Designing an antibody Fv against a HigA family antidote protein

The target was an addiction module antidote protein of the HigA family, from Bacillota.

Target sequence: MKSNHDISAIPPETVIWEQIRMHNMKKEEFTDRMFLSKENADSLLNGKMKLTYDIALRLKHVFGNSTDFWLNLESAYRKNKSELFK

Starting Fv, numbered sequentially along each chain: VH: EVQLVESGGALVQPGRSLRLSCAASGFTFSFSSMHWVRQAPGKGLEWVSGISPSGSSTGYADSVKGRFTISRDNAKNSLYLQVNSLRAEDTALYYCVKREGGGGKGGPRLSTLRYWGQGTLVTVSS VL: DIVMTQFPLSLPVTPGEPASISCRSSQSVTLSDGLIFLDWYLQKPGQSPQLLIYLVSNRYSGVPDRFSGSGSGTDFTLKISRVEAEDVGVYYCMQSYGGETFGQGTRLEIK

Predicted structure:
Amino acid sequence: MKSNHDISAIPPETVIWEQIRMHNMKKEEFTDRMFLSKENADSLLNGKMKLTYDIALRLKHVFGNSTDFWLNLESAYRKNKSELFK
Amino acid sequence: EVQLVESGGALVQPGRSLRLSCAASGFTFSFSSMHWVRQAPGKGLEWVSGISPSGSSTGYADSVKGRFTISRDNAKNSLYLQVNSLRAEDTALYYCVKREGGGGKGGPRLSTLRYWGQGTLVTVSS
Amino acid sequence: DIVMTQFPLSLPVTPGEPASISCRSSQSVTLSDGLIFLDWYLQKPGQSPQLLIYLVSNRYSGVPDRFSGSGSGTDFTLKISRVEAEDVGVYYCMQSYGGETFGQGTRLEIK
């Protein structure tokens, strides 16, 4: 069984890619359904973008998970990453 | 062709329970978020509940929270709403609704509550 | 949490004349790049709701060009340039920025 901090360390883009794969979705389709530019979608998928409410809402529209799910995932990841630098 | 067929509506007394069903066809059910929207006789539309494609995330209107439970069975292409502790104000036509997401090759970019069934009527009366 | 308020609630219109329906949100429903999940639906008598306008101003496929949508911030408008008998029904705005909430509806009638 994975420990709690192993789960909370999962980068949000890893979960997004898993959803893309599970929906048999091409990157171009994901970009369009997110209402993002190619550049911003690349940034998101490469972990270079903060998951704000704006992005969480778009992810909800595409995959149906709640905005809270995505925001909590981002919050847990950033907390874990900050603690690793200590 | 997207088709949504609701069933399970009935005349019941206050405090009773019902299970509403929606049979879906014409699309990949497991890729779509699904919703229930109700309309009391002569009244407006009220969003009731929504569920993510996998069923892992659900949402409810405050008026039904704690009493209603949305669920789905992706193997049976079916959406459900368990409606417990029914009250007179729950009397309504209950619609099964599919969100349309668009984009990709040539399609318009959109995300809307596009496809609606004909509804199933729940009447709560003493 | 987000309340959508429509005005007017009842709209009698002479055929061939314009109609205008307002929708106001209790808070901003605009994303950072200006994207707004604000849709309009028409429910004709005895029918399920049908989509007319999405993202404030885009007509859905098959919707006549006499229908147009506009707005920003908290104020949104649906216009019909020349009302026809087939336009009778109840019009709803809906936001999907914070949950999903409908306005209370505007009943359009031919007088």

All structures and binding outcomes here come from computation rather than experiment.

The first design carried heavy-chain G101->E/G102->W/R109->W, and predicted binding was weaker than at the start. In CDR-H3, the backbone of E101 hydrogen-bonded to target R33, and both tryptophans packed against that residue. However, W109 lacked the arginine's hydrogen bond to the target D32 backbone and its packing on target F35, losses that may have outweighed the gains.

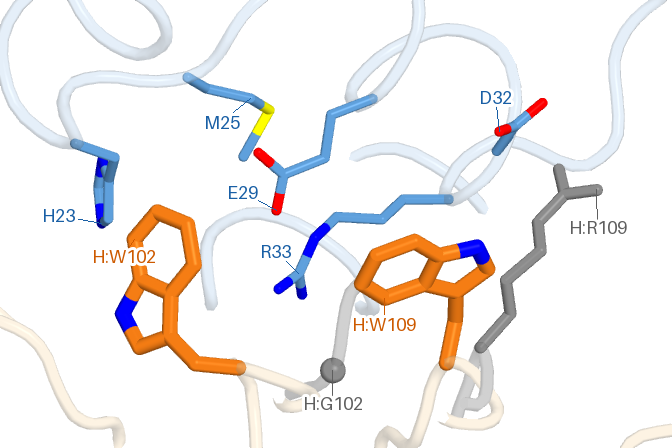
Heavy-chain R109->W/G102->W near target D32 and R33, with the old binder laid onto the new pose, old side chains gray, new ones orange and target residues blue. These views use one predicted model apiece and draw its polar contacts as dashes; a bond that most other predictions lack is treated as absent in the text.

Heavy-chain R99->I / light-chain S96->F made predicted binding much weaker. F96, in CDR-L3, kept its backbone hydrogen bond to target H61 and added packing, but I99, in CDR-H3, could not replace the arginine's hydrogen bond to that histidine. Heavy-chain R109 also left target D32 and F35 as other CDR-H3 residues made contact, suggesting an unfavorable loop rearrangement.

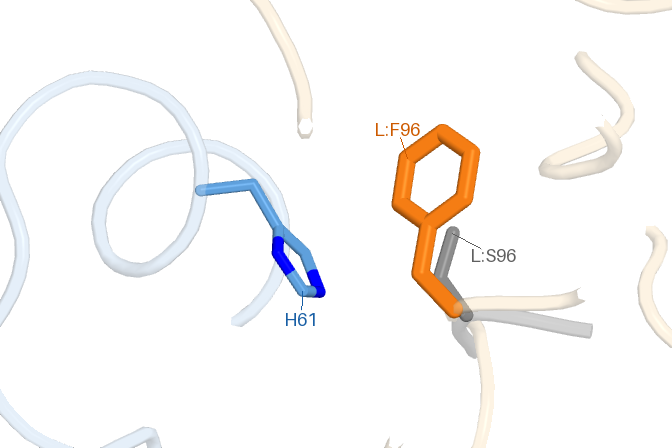
Light-chain S96->F beside target H61.

With light-chain S32->T/S96->N, predicted binding was much weaker, and the Fv could not be placed reliably. S32, in CDR-L1, had hydrogen-bonded to target D54 through both backbone and side chain, while the S96 backbone had bonded to target H61. Both replacements are polar but larger, so crowding is a possible explanation.

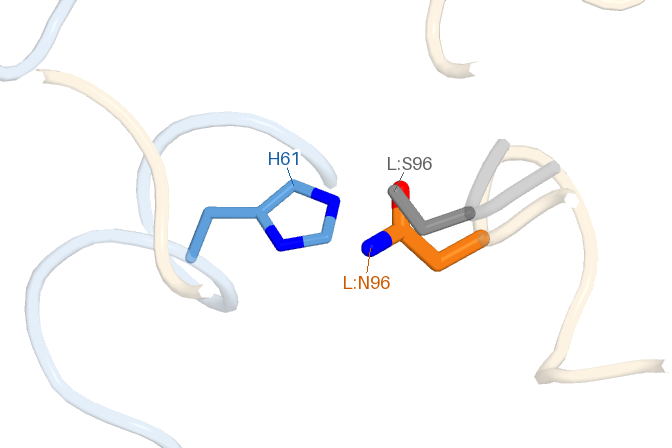
Light-chain S96->N with target H61.

Heavy-chain R99->K / light-chain Y97->L gave much weaker predicted binding and no dependable model of the complex. Lysine keeps the charge of R99 but may not reproduce its hydrogen bond to target H61. Y97, in CDR-L3, had packed on target Y53 and L57, with a backbone hydrogen bond to Y53. Either mutation could have been responsible.

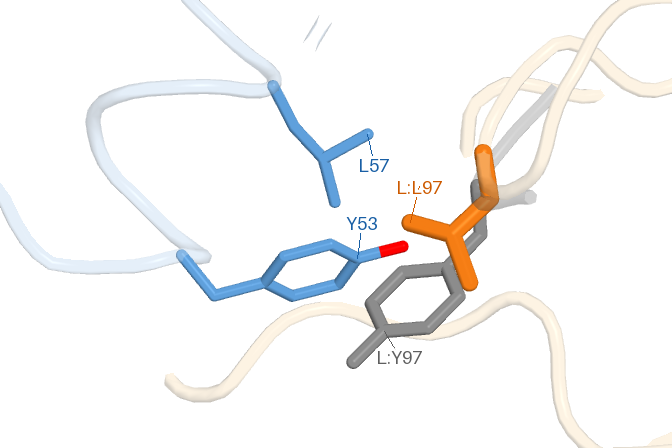
Light-chain Y97->L near target Y53 and L57.

The next design, heavy-chain S111->R / light-chain D33->E/Y97->H, was predicted to bind much more weakly, with its orientation uncertain. S111, in CDR-H3, had packed against and hydrogen-bonded to target H61, where a long arginine might not fit. The other mutations altered the CDR-L1 aspartate that formed a salt bridge with target R58 and the ring lying against target Y53 and L57.

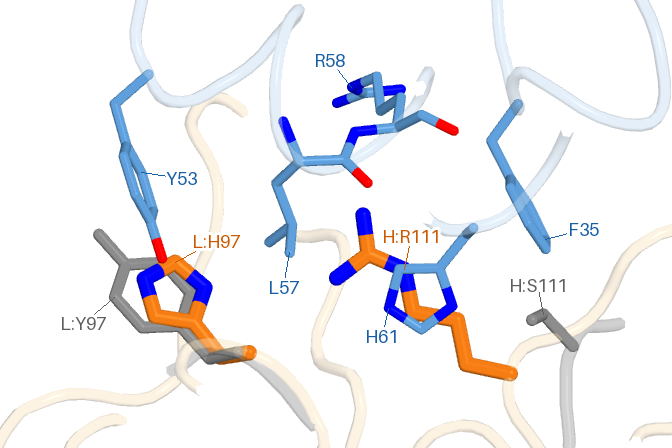
Heavy-chain S111->R / light-chain Y97->H laid onto the earlier pose, near target Y53, L57 and H61.

For heavy-chain R99->A/S111->R, predicted binding was much weaker and no convincing complex emerged. Both original side chains had hydrogen-bonded to target H61. Alanine cannot do so, and an arginine elsewhere in the loop apparently did not compensate.

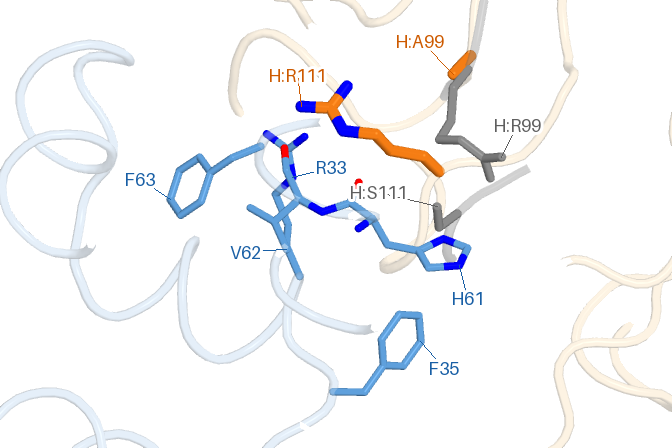
Heavy-chain R99->A/S111->R laid onto the earlier pose, around target F35 and H61.

Heavy-chain S57->T / light-chain L31->P/G99->K weakened predicted binding. In CDR-H2, T57 packed on target F69, giving up the serine's contacts with target N65 and the S66 backbone. In CDR-L1, proline only grazed target D54, whereas leucine had covered D54, L57 and R58, and K99 in CDR-L3 found no stable partner. Despite new contacts elsewhere, the loss of hydrogen bonds from light-chain S32 to target D54 and heavy-chain S111 to target H61 probably counted against it.

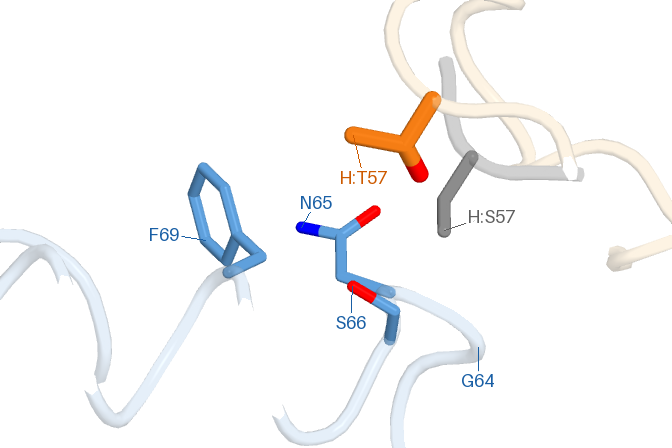
Heavy-chain S57->T near target N65, S66 and F69.

After heavy-chain S33->M / light-chain L31->H/S96->N, predicted binding was much weaker, with no trustworthy placement. S33, in CDR-H1, had only brushed target G64. Histidine put a polar ring where L31 had packed along the target helix bearing D54, L57 and R58. S96->N had now appeared in two much weaker designs, though never alone.

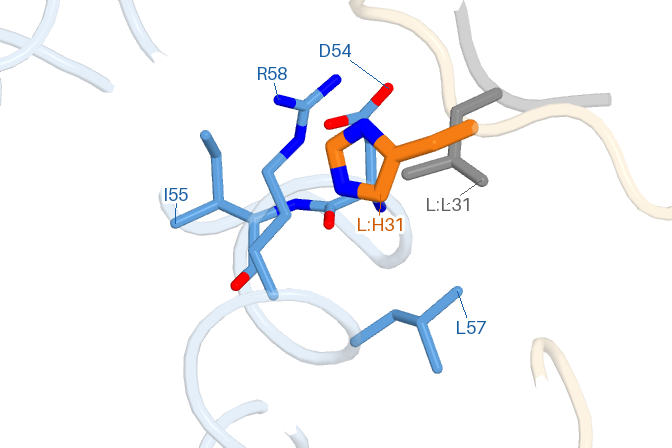
Light-chain L31->H laid onto the earlier pose, beside target D54, L57 and R58.

Light-chain D33->R/G98->S led to much weaker predicted binding and an unresolved binding mode. D33 had sat near the like-charged target D54 but formed a salt bridge with target R58, so reversing its charge plausibly turned that attraction into repulsion. G98, in CDR-L3, had made only slight contact with target Y53.

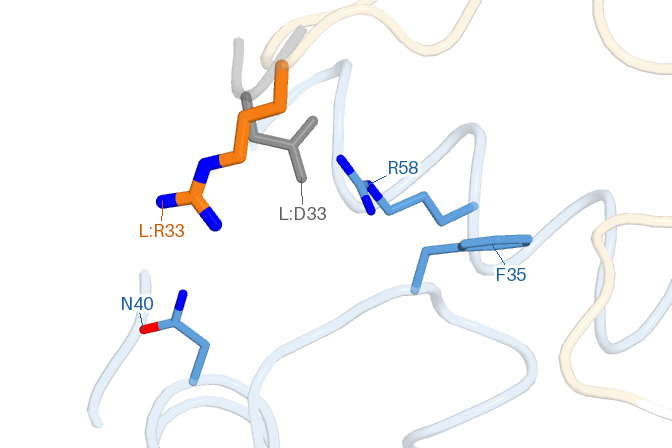
Light-chain D33->R near target F35, N40 and R58.

With heavy-chain S111->G / light-chain Y97->R, predicted binding was much weaker than for the starting Fv, still the best design so far. The model found no reliable arrangement. Glycine removed the hydroxyl available to target H61, while arginine replaced the aromatic ring against target Y53 and L57. This design could not separate the two effects.

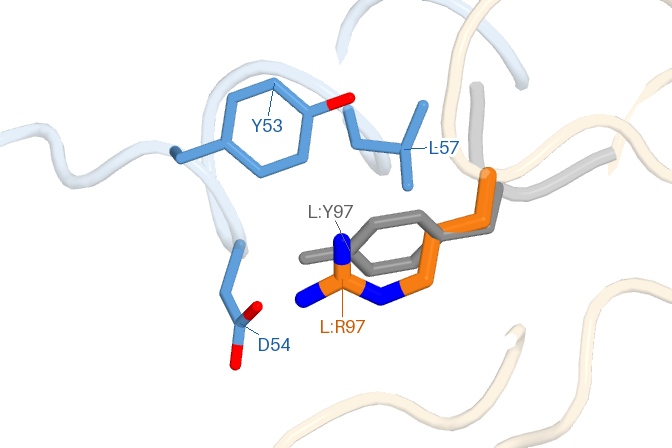
Light-chain Y97->R with target Y53, D54 and L57.

Heavy-chain P53->L/G103->R resulted in weaker predicted binding. In CDR-H2, leucine kept the proline's packing on target F63 but traded target G64 for H23. R103, in CDR-H3, scarcely reached target E29 and formed no salt bridge. Heavy-chain R109 lost its hydrogen bond to the target D32 backbone, but these contacts do not clearly explain the decline.

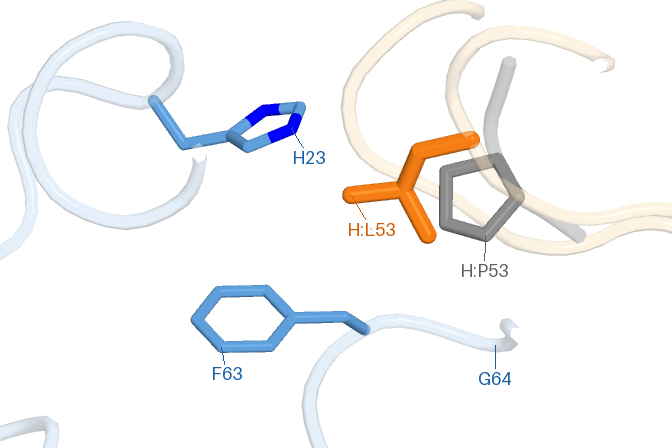
Heavy-chain P53->L among target H23, F63 and G64.

Heavy-chain F31->Y/P53->G / light-chain Y97->R made predicted binding stronger, and all three mutations were carried forward. Y31, in CDR-H1, extended the ring's packing from target H23 to N24, while G53 retained only a faint contact with target F63. R97 preserved the backbone hydrogen bond to target Y53 and packed on Y53 and L57, as an arginine's long hydrocarbon stem can. Heavy-chain R99 gained packing on target H61.

No single mutation could be credited, but the tolerance of R97 pointed to S111->G as the likelier problem in the earlier pairing. Heavy-chain R109 again lost its bond to the target D32 backbone, so that bond appeared dispensable.

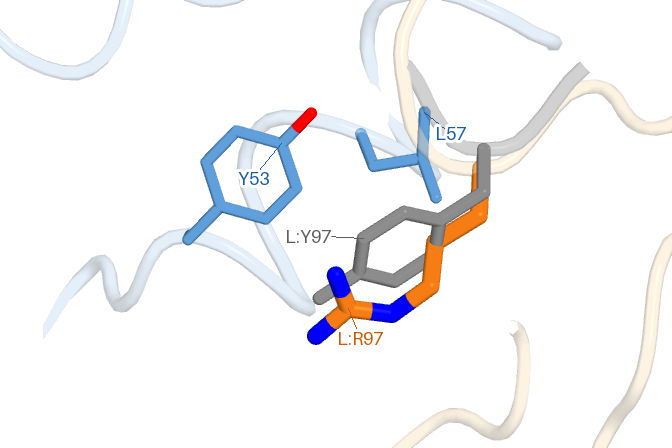
Light-chain Y97->R against target Y53 and L57.

Heavy-chain R109->N/S111->A left predicted binding much weaker than in the new best design so far, with no credible docking. Asparagine is probably too short to reproduce the packing of R109 on target D32 and F35, and alanine has no hydroxyl for target H61. Every replacement of S111, larger or smaller, had accompanied an unreliable complex, though always alongside other mutations.

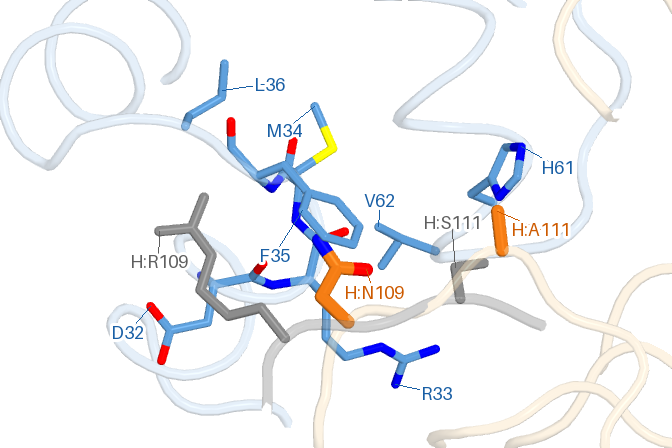
Heavy-chain R109->N/S111->A laid onto the earlier pose, near target D32, F35 and H61.

For heavy-chain G102->A/G104->S, predicted binding was much weaker, and the Fv shifted on the target. A102 packed on target H23 and bonded backbone to backbone with target V62, while position 104 lost its backbone hydrogen bond to target D32. Heavy-chain S111 lost its side-chain bond to target H61, and heavy-chain R99 moved near the like-charged target K60. CDR-H3 may need the backbone freedom of glycine at one or both positions.

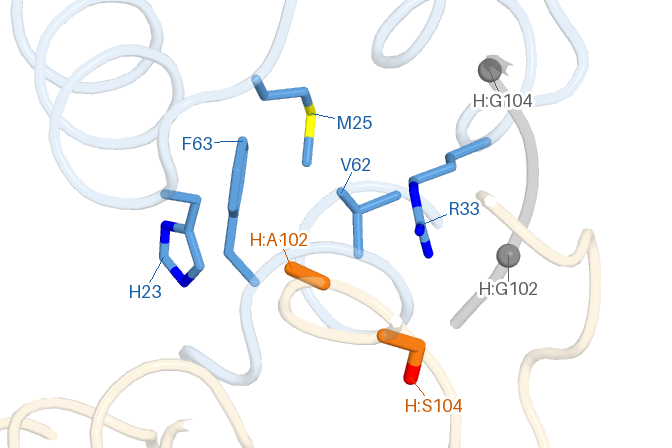
Heavy-chain G102->A/G104->S near target H23, R33 and V62, with the old binder laid onto the new pose.

Heavy-chain S54->Y / light-chain R97->I strengthened predicted binding, and both mutations were kept. In CDR-H2, S54 had hardly reached target M22, whereas tyrosine packed on M22 and H23 and hydrogen-bonded to the M22 backbone. I97 retained the backbone bond to target Y53 and packing on target L57, but no longer packed on Y53, and light-chain L31 lost its packing on target R58. The added tyrosine contacts are the likelier source of the gain, although neither mutation was tried alone.

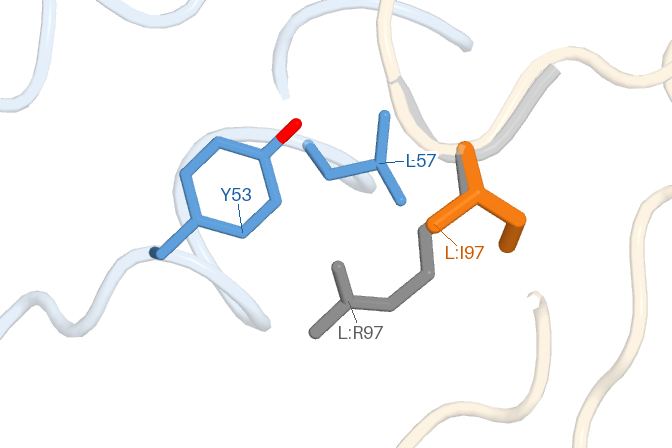
Light-chain R97->I beside target Y53 and L57.

This design was the best overall, with a confidently modelled interface and much stronger predicted binding than the start. Its net mutations were heavy-chain F31->Y/P53->G/S54->Y / light-chain Y97->I.

Final Fv: VH: EVQLVESGGALVQPGRSLRLSCAASGFTFSYSSMHWVRQAPGKGLEWVSGISGYGSSTGYADSVKGRFTISRDNAKNSLYLQVNSLRAEDTALYYCVKREGGGGKGGPRLSTLRYWGQGTLVTVSS VL: DIVMTQFPLSLPVTPGEPASISCRSSQSVTLSDGLIFLDWYLQKPGQSPQLLIYLVSNRYSGVPDRFSGSGSGTDFTLKISRVEAEDVGVYYCMQSIGGETFGQGTRLEIK

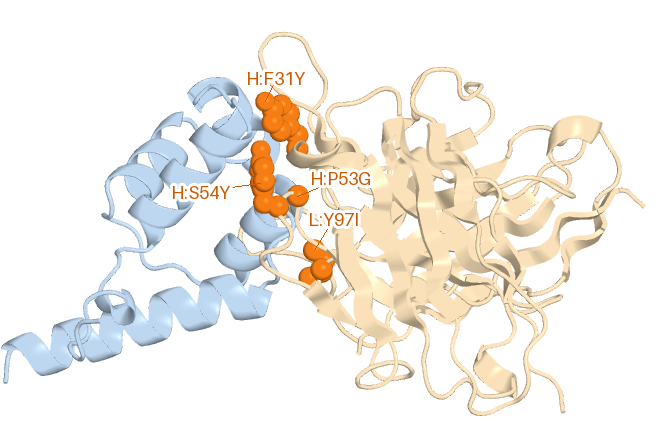
The whole final complex, with the target pale blue, the binder pale orange and side chains that differ from the start as orange spheres.

The predictions favor a binder that surrounds target H61 with hydrogen-bonding partners: arginine at heavy-chain 99 and small serines at heavy-chain 111 and light-chain 96. Nearby, target F35 and L57 suit hydrophobic side chains, supplied by light-chain L31, L35, F37 and L55. Light-chain 97 appears more permissive, since tyrosine, arginine and isoleucine all kept the backbone bond to target Y53 and packing on L57.

The favored designs also match the target's polar groups, with heavy-chain R109 at target D32, and light-chain S32, D33 and E100 at target D54, R58 and K60, respectively. Tyrosines at heavy-chain 31 and 54 cover target M22, H23 and N24, while heavy-chain serines 52, 56 and 57 meet the target loop from G64 to S66.

The predictions argue against replacing the polar partners of target H61, reversing the charge facing target R58, substituting light-chain L31 or heavy-chain R109, and adding side chains to the CDR-H3 glycines. Because every design combined mutations, each of these preferences remains an inference.